A tyrosine on a loop of the target, a Cache domain-containing protein from Nocardioidaceae, lay where two helices and a loop of an 80-residue minibinder came together.

Target sequence: MSSTSTTVPVPSASSLARSAAAVAAYFGALFACLEGIAERVTTAYEEQGVMTAATVSELIQPLAAETLAAHPVVGAGFVASPDWLSDREHYLAWWQGEDQRLLAERGVPIGHHVFDYTRHEWWQVPLATGLRHVAGPYVDYVCTDEYVLTATMPVLVEGRMVGVAGADTLLETFEGLMREDVRADDTIVVNGHDRVVVAADPLLRSGQRIDTTAYTEVQAFDDLPFRVLRRT

Starting binder sequence: MSRETVKRLIRIMSRFFELVFEIAKSPGFWNGSAEDFEYLDPLDFTVEQLIAILEKLLESPEVSEEDREEIREIIRALRR

Modelled complex:
Amino acid sequence: MSSTSTTVPVPSASSLARSAAAVAAYFGALFACLEGIAERVTTAYEEQGVMTAATVSELIQPLAAETLAAHPVVGAGFVASPDWLSDREHYLAWWQGEDQRLLAERGVPIGHHVFDYTRHEWWQVPLATGLRHVAGPYVDYVCTDEYVLTATMPVLVEGRMVGVAGADTLLETFEGLMREDVRADDTIVVNGHDRVVVAADPLLRSGQRIDTTAYTEVQAFDDLPFRVLRRT
Amino acid sequence: MSRETVKRLIRIMSRFFELVFEIAKSPGFWNGSAEDFEYLDPLDFTVEQLIAILEKLLESPEVSEEDREEIREIIRALRR
Repeated sequence: MSSTSTTVPVPSASSLARSAAAVAAYFGALFACLEGIAERVTTAYEEQGVMTAATVSELIQPLAAETLAAHPVVGAGFVASPDWLSDREHYLAWWQGEDQRLLAERGVPIGHHVFDYTRHEWWQVPLATGLRHVAGPYVDYVCTDEYVLTATMPVLVEGRMVGVAGADTLLETFEGLMREDVRADDTIVVNGHDRVVVAADPLLRSGQRIDTTAYTEVQAFDDLPFRVLRRT
Repeated sequence: MSRETVKRLIRIMSRFFELVFEIAKSPGFWNGSAEDFEYLDPLDFTVEQLIAILEKLLESPEVSEEDREEIREIIRALRR
């Protein structure tokens, strides 16, 4: 029975490869831009010794614009560590939306304890590890009222984090970008909290927590907080 | 819950964030850690908790009649 394809190997870890490559390619390109932002901040600080909200915003605006133009992100910029800027306790040099408006000029009217950005995973993990991170999916009540993935790169001066370079991707946008490869592999991508990031199965809602023990094929990433999963 | 219902929930939660936050942290309403409800992720609440939050929100004089009708429609969707 030649149609039984006895020459076709049983699927292996390579059956996750399209999904893994697509995820890695997206964030690899995005983090290259964020690394450029991080380098610009450190170079400027080494030259000037003091940074203000105005100085960092002027410095970062063109890089944030390049990031927004080159990637399907809805926001990008630099978020300063508390009291690192000489004239602000807290500051986001962050541009958001199609009009690329500076977030600081929008006058976000939220309470400090509810929107203290140092409490978020996208801040805490880079702070603790000195390494880049992707947080989410989670709901961004500050800017978008949507589920997002937040990529952050710690900006380090003498081993201490002075802020993060970051960018936000809408989860719905990311789903669209990954859909073909995830469906081809019949996989799901989960984060470190076992939340679905994207799934081939339309019954699995992005953002929901799932029991991952049912999945026997796993591909982790060395430098991203995701796993690609598949049932056998 | 449908993706549309979750989006409608998020819009209401965003518009009335401080009220929803106070309701969700009330004694007897929230059994999780304080860290969990800081995100106000609709997918972390049971349907019963979401309905209870929305019903409390309807009691507030700050909520417009237009928003009340939207909240009632969300409650109906959650009960299906």

All structures were predicted, and all changes in binding were calculated from those modelled interfaces rather than measured.

That tyrosine, Tyr141, touched binder residues Met13, Ser14, Phe17 and Leu40. Nearby, the binder's Ile10 rested on target Val139, Asp145 and Tyr147, while its Phe17 and Phe21 met target Val114. Salt bridges joined binder Arg3, Lys7 and Glu38 to target Glu175, Glu172 and Arg119, respectively, and binder Asp41 and Asp44 to target Arg195. Each step mutated the best design so far and was compared with it.

In step 1, p.Leu40Arg was predicted to bind far worse. The leucine, in a binder loop, had lain against target Tyr141 and hydrogen-bonded to it through the backbone, whereas arginine found no stable partner. The binder shifted, drawing its Glu35 and Tyr39 toward target Arg119 and separating its Met13 from Tyr141 and its Phe17 from Val114. A long, charged side chain apparently could not seat the loop as leucine had.

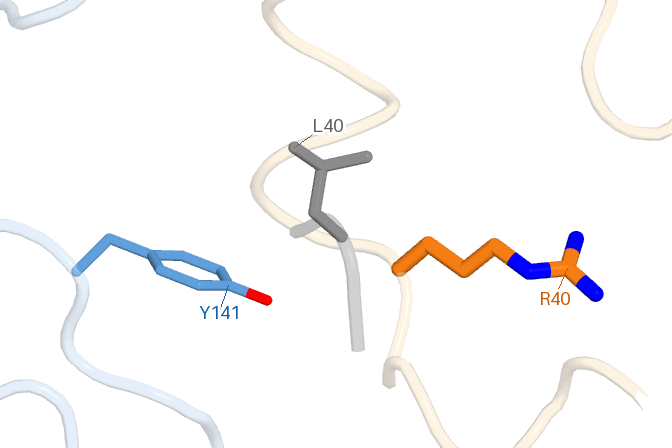
Binder mutation p.Leu40Arg beside target Tyr141, with the old side chain in gray, the new one in orange and the target residue in blue. These views use one predicted model apiece and draw its polar contacts as dashes; the text counts only contacts that most of the models share.

Step 2, p.Val6Glu, left predicted binding about the same. Valine in the first helix had only grazed target Tyr147 and Arg205; glutamate leaned on the former and formed a salt bridge with the latter. The cost of taking water away from the charges may have offset their attraction, and the mutation was not kept.

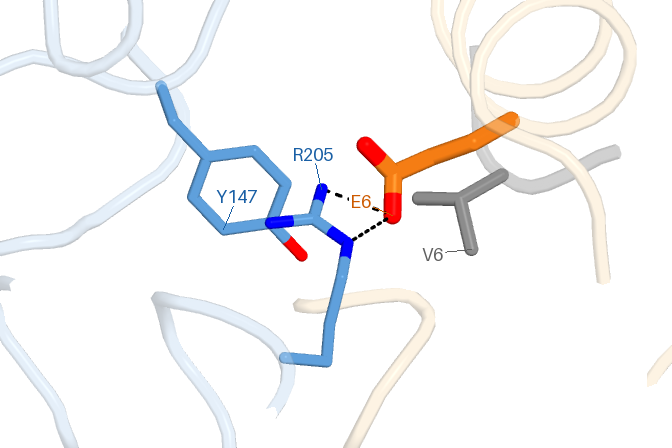
Mutation p.Val6Glu with target Tyr147 and Arg205.

The calculation strongly disfavored p.Ile10Leu in step 3. Leucine at this first-helix position still met target Val139, Asp145 and Tyr147 and also reached Glu146, so the contacts did not explain the loss. Isoleucine branches closer to the backbone, a shape that may have fitted this surface better.

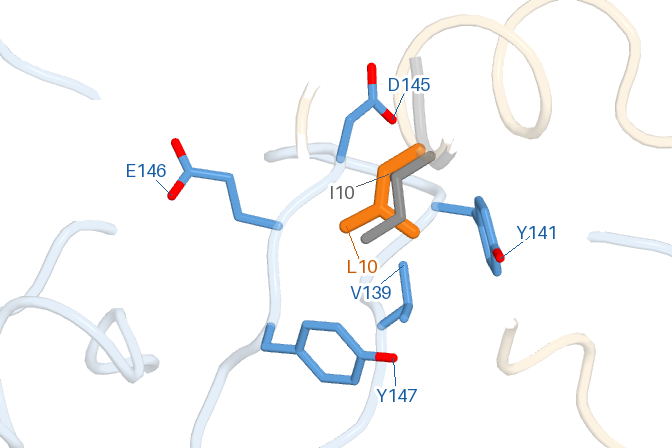
Mutation p.Ile10Leu among target Val139, Tyr141, Asp145, Glu146 and Tyr147.

In step 4, p.Ser14Gly made no appreciable difference to computed binding and was set aside. Serine in the first helix had touched target Tyr141 and hydrogen-bonded to Asp145, while glycine hardly reached either. This suggested that the hydrogen bond contributed little overall.

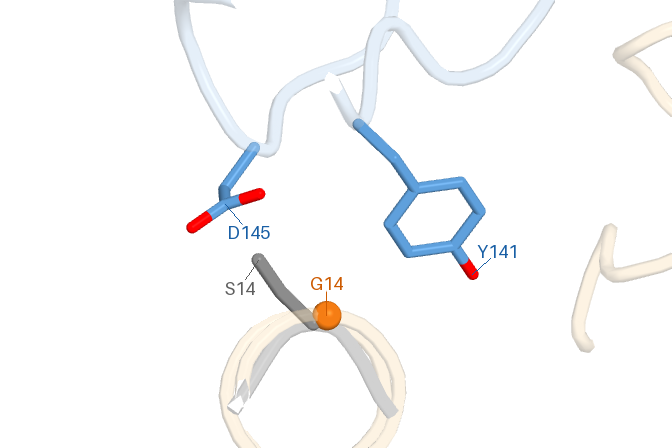
Mutation p.Ser14Gly with target Tyr141 and Asp145.

Step 5 introduced p.Leu40Gln, which was predicted to bind much worse. Glutamine lost the backbone hydrogen bond to target Tyr141 and only brushed that residue. The binder again moved, and its Met13, Phe17 and Leu43 parted from target Tyr141, Val114 and Tyr147, respectively. Since glutamine is neutral, loss of leucine's nonpolar shape seemed a likelier common cause than charge.

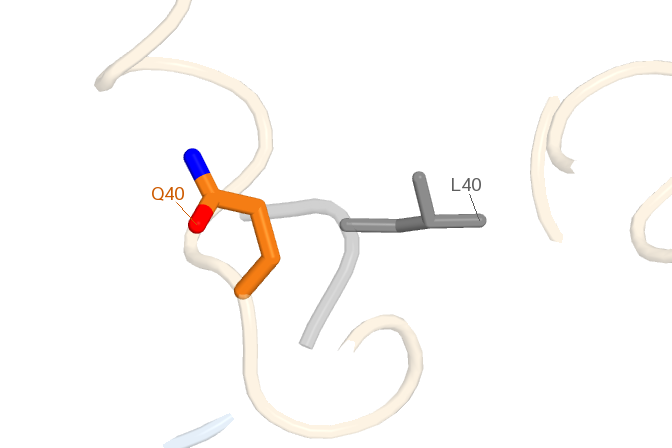
Mutation p.Leu40Gln, with the earlier binder superimposed on the new pose.

In step 6, p.Phe17Arg was heavily disfavored by the calculation. The phenylalanine had extended from the second helix onto target Val114, Phe115 and Tyr141. With arginine, the binder could not be placed reliably, probably because this hydrophobic patch offered little to compensate a buried charge.

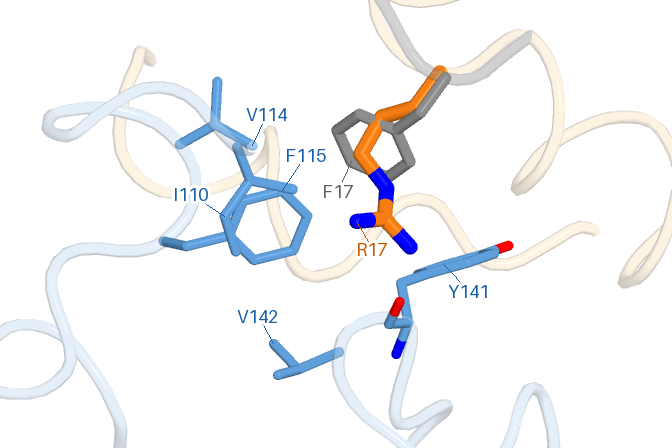
Mutation p.Phe17Arg overlaid on the earlier pose, with target Ile110, Val114, Phe115, Tyr141 and Val142.

Predicted binding also fell sharply with p.Ser14Tyr in step 7. Serine had fitted against target Tyr141 and Asp145, but the tyrosine variant yielded no dependable arrangement of the complex. As glycine had been tolerated, excess bulk was a more plausible cause than the loss of serine's hydrogen bond.

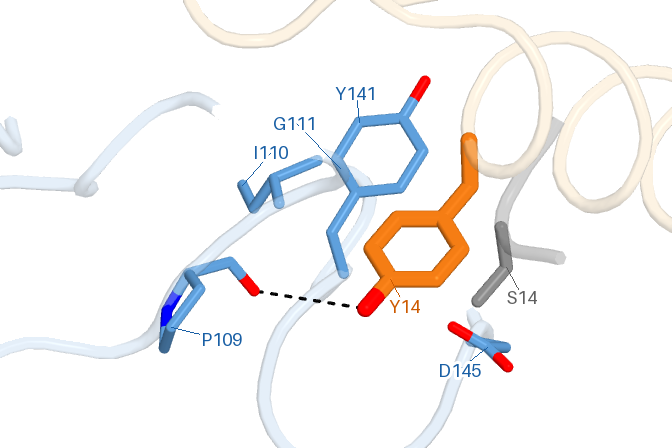
Mutation p.Ser14Tyr with target Pro109, Ile110, Gly111, Tyr141 and Asp145.

Step 8, p.Pro42Phe, was predicted to bind far worse. The loop proline had made only glancing contact with target Val139, Tyr141 and Tyr147, yet replacing it left the binder's position uncertain. The aromatic ring may have lacked room, or proline's restricted backbone may have shaped the loop carrying binder Leu40 and Asp41.

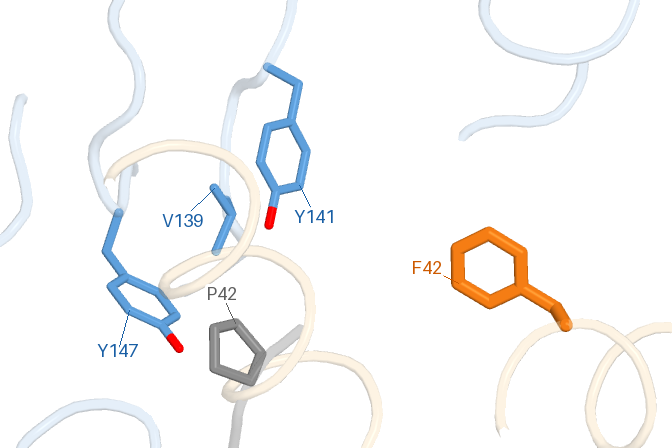
Mutation p.Pro42Phe overlaid on the earlier pose, with target Val139, Tyr141 and Tyr147.

In step 9, the calculation disfavored p.Leu40Glu by a wide margin. Glutamate scarcely touched target Tyr141, the backbone hydrogen bond disappeared, and binder Phe17 left target Val114. Positive, neutral and negative polar replacements had thus all lost the same bond, suggesting that leucine's side chain helped position the backbone to make it.

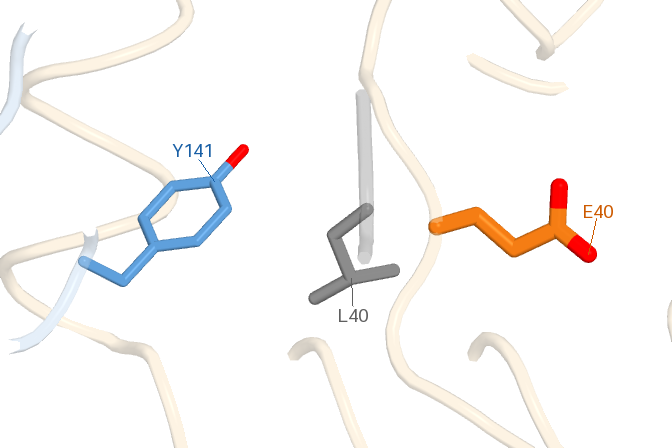
Mutation p.Leu40Glu beside target Tyr141.

With p.Pro42Tyr in step 10, the design was predicted to bind much worse. Proline's light contact with target Val139, Tyr141 and Tyr147 again gave way to an unresolved pose. A hydroxyl on the ring brought no rescue, consistent with either crowding or a loss of loop shape.

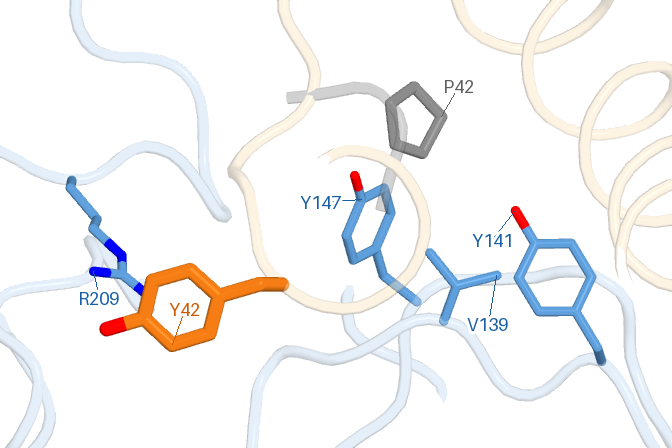
Mutation p.Pro42Tyr overlaid on the earlier pose, with target Val139, Tyr141, Tyr147 and Arg209.

In step 11, p.Glu38Phe was predicted to bind better and became the best design so far. Glutamate in the third helix had formed a salt bridge with target Arg119; phenylalanine instead lay against both Arg119 and His120. Arginine and histidine have flat faces that suit an aromatic ring, and this broader contact was apparently worth more than the charge pair.

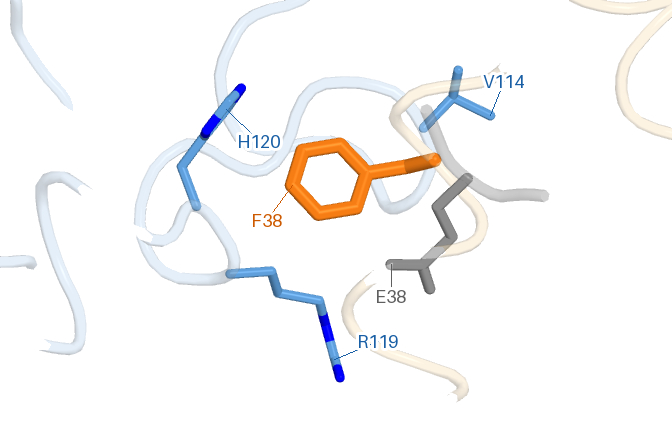
Mutation p.Glu38Phe with target Val114, Arg119 and His120.

Step 12 added p.Ser33Asp to the Phe38 design, with essentially unchanged predicted binding. The loop serine had no persistent target contact, and aspartate only skimmed target Arg209. The opposite charges were presumably too loosely paired to matter, and serine was retained.

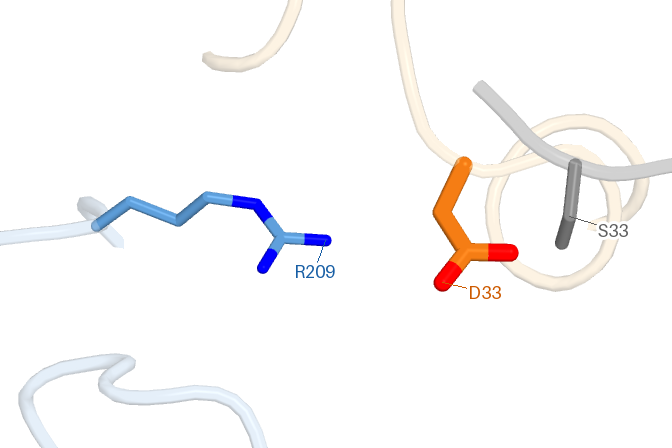
Mutation p.Ser33Asp near target Arg209, with the earlier binder superimposed on the new pose.

In step 13, p.Met13Leu was strongly disfavored by the calculation. Methionine in the first helix had rested on target Tyr141, which the shorter, branched leucine hardly reached. Binder Phe17 exchanged target Val114 and Phe115 for Ile110, and binder Phe21 also lost Val114. New contacts, including a salt bridge from binder Asp36 to target Arg119, did not compensate. Methionine's reach and flexibility may have kept this hydrophobic cluster aligned.

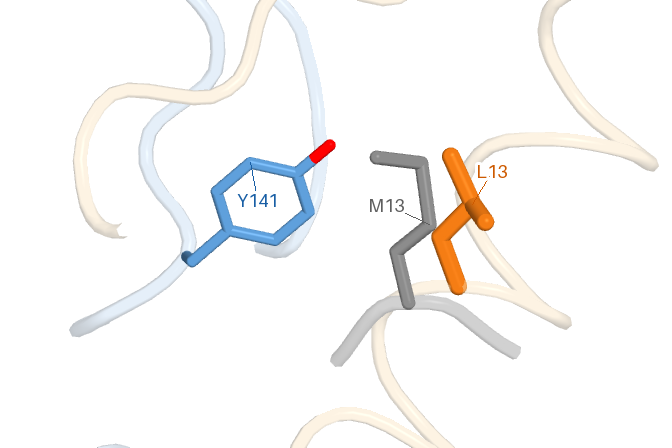
Mutation p.Met13Leu beside target Tyr141.

Step 14 repeated p.Ser14Gly, now alongside Phe38; it was favored by the calculation and carried forward. As before, glycine gave up the hydrogen bond to target Asp145 and only grazed Asp145 and Tyr141, so the local contacts did not explain the gain. Removing the side chain may have allowed a seating that became useful only with Phe38, the sole difference between this variant and that of step 4.

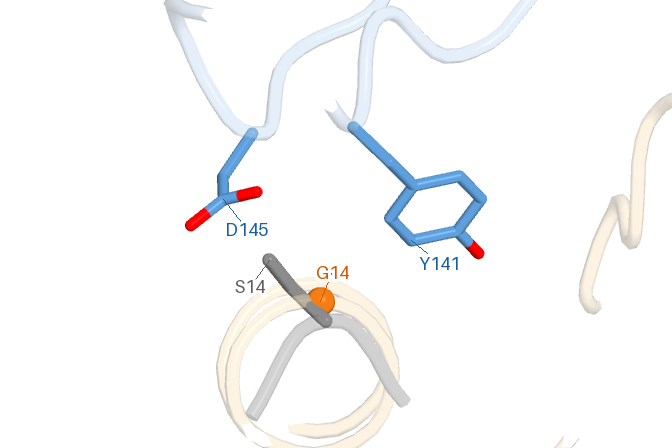
Mutation p.Ser14Gly beside target Tyr141 and Asp145.

In step 15, adding p.Ala34Ser to the Gly14 and Phe38 design gave far worse predicted binding. Alanine in the third helix had lightly touched target Arg119, whereas serine held no lasting contact. Although binder Leu40 gained packing against target Tyr141, binder Lys7 lost its salt bridge to target Glu172, and binder Arg3 approached the like-charged target Arg205. These distant changes may have contributed, perhaps because serine, a poorer helix former, altered how the binder sat.

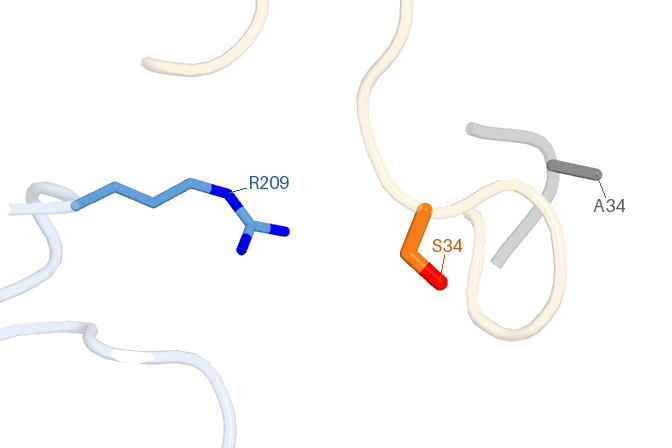
Mutation p.Ala34Ser with target Arg209, the earlier binder superimposed on the new pose.

Step 16, p.Gly32Glu, was likewise predicted to bind far worse. Neither residue at this loop position engaged the target consistently. Elsewhere, binder Phe17 moved from target Val114 to Ile110, while binder Glu18 and Phe38 picked up target His113 and Phe115, respectively. Glycine permits backbone angles that other residues resist, so the effect may have passed through the loop's conformation.

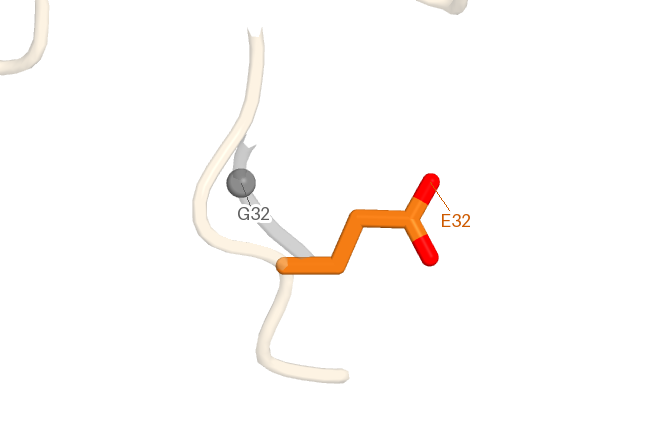
Mutation p.Gly32Glu, with no target residue near enough to be shown.

The calculation disfavored p.Glu35Asp in step 17, though less severely. Neither acid in the third helix held on to the target, and the only new contact, between binder Leu43 and target Gln208, did not account for the decline. Aspartate's lower helix propensity was one possible cause.

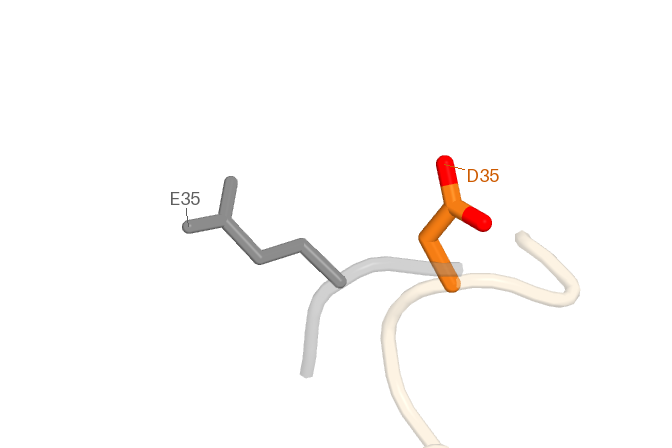
Mutation p.Glu35Asp, with the earlier binder superimposed on the new pose.

The best design overall carried p.Ser14Gly + p.Glu38Phe. It was predicted to bind far better than the starting design, with a confidently modelled interface. Unmutated residues had also gained partners: binder Asp36 paired with target Arg209, and binder Tyr39 lay against target His120 and Tyr138 while hydrogen-bonding to the backbone of Glu121.

Final binder sequence: MSRETVKRLIRIMGRFFELVFEIAKSPGFWNGSAEDFFYLDPLDFTVEQLIAILEKLLESPEVSEEDREEIREIIRALRR

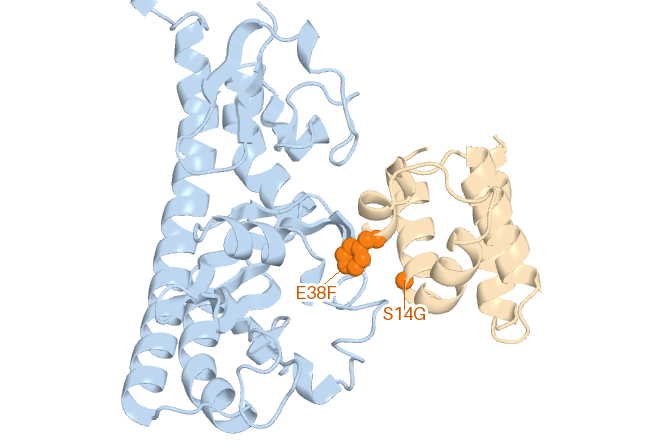
The final complex, with the target in pale blue, the binder in pale orange and the side chains that differ from the start as orange spheres.

Taken together, the predictions favored a binder that met target Tyr141 and its neighbors with closely fitted hydrophobic side chains: isoleucine at position 10, methionine at 13 and phenylalanine at 17, with leucine at 40 supporting a backbone hydrogen bond. They preferred an aromatic ring at binder position 38 against target Arg119 and His120 and, with that ring present, glycine at 14. Binder Arg3 and Lys7 faced target Glu175 and Glu172, and binder Asp41 and Asp44 faced target Arg195, although these charges were never varied. The binder changes that the predictions argued against were polar residues at 40, arginine at 17, aromatic bulk at 14 or in place of Pro42, and even the conservative leucine at 10 or 13. They also favored keeping Gly32, Ala34 and Glu35, despite how little those residues touched the target.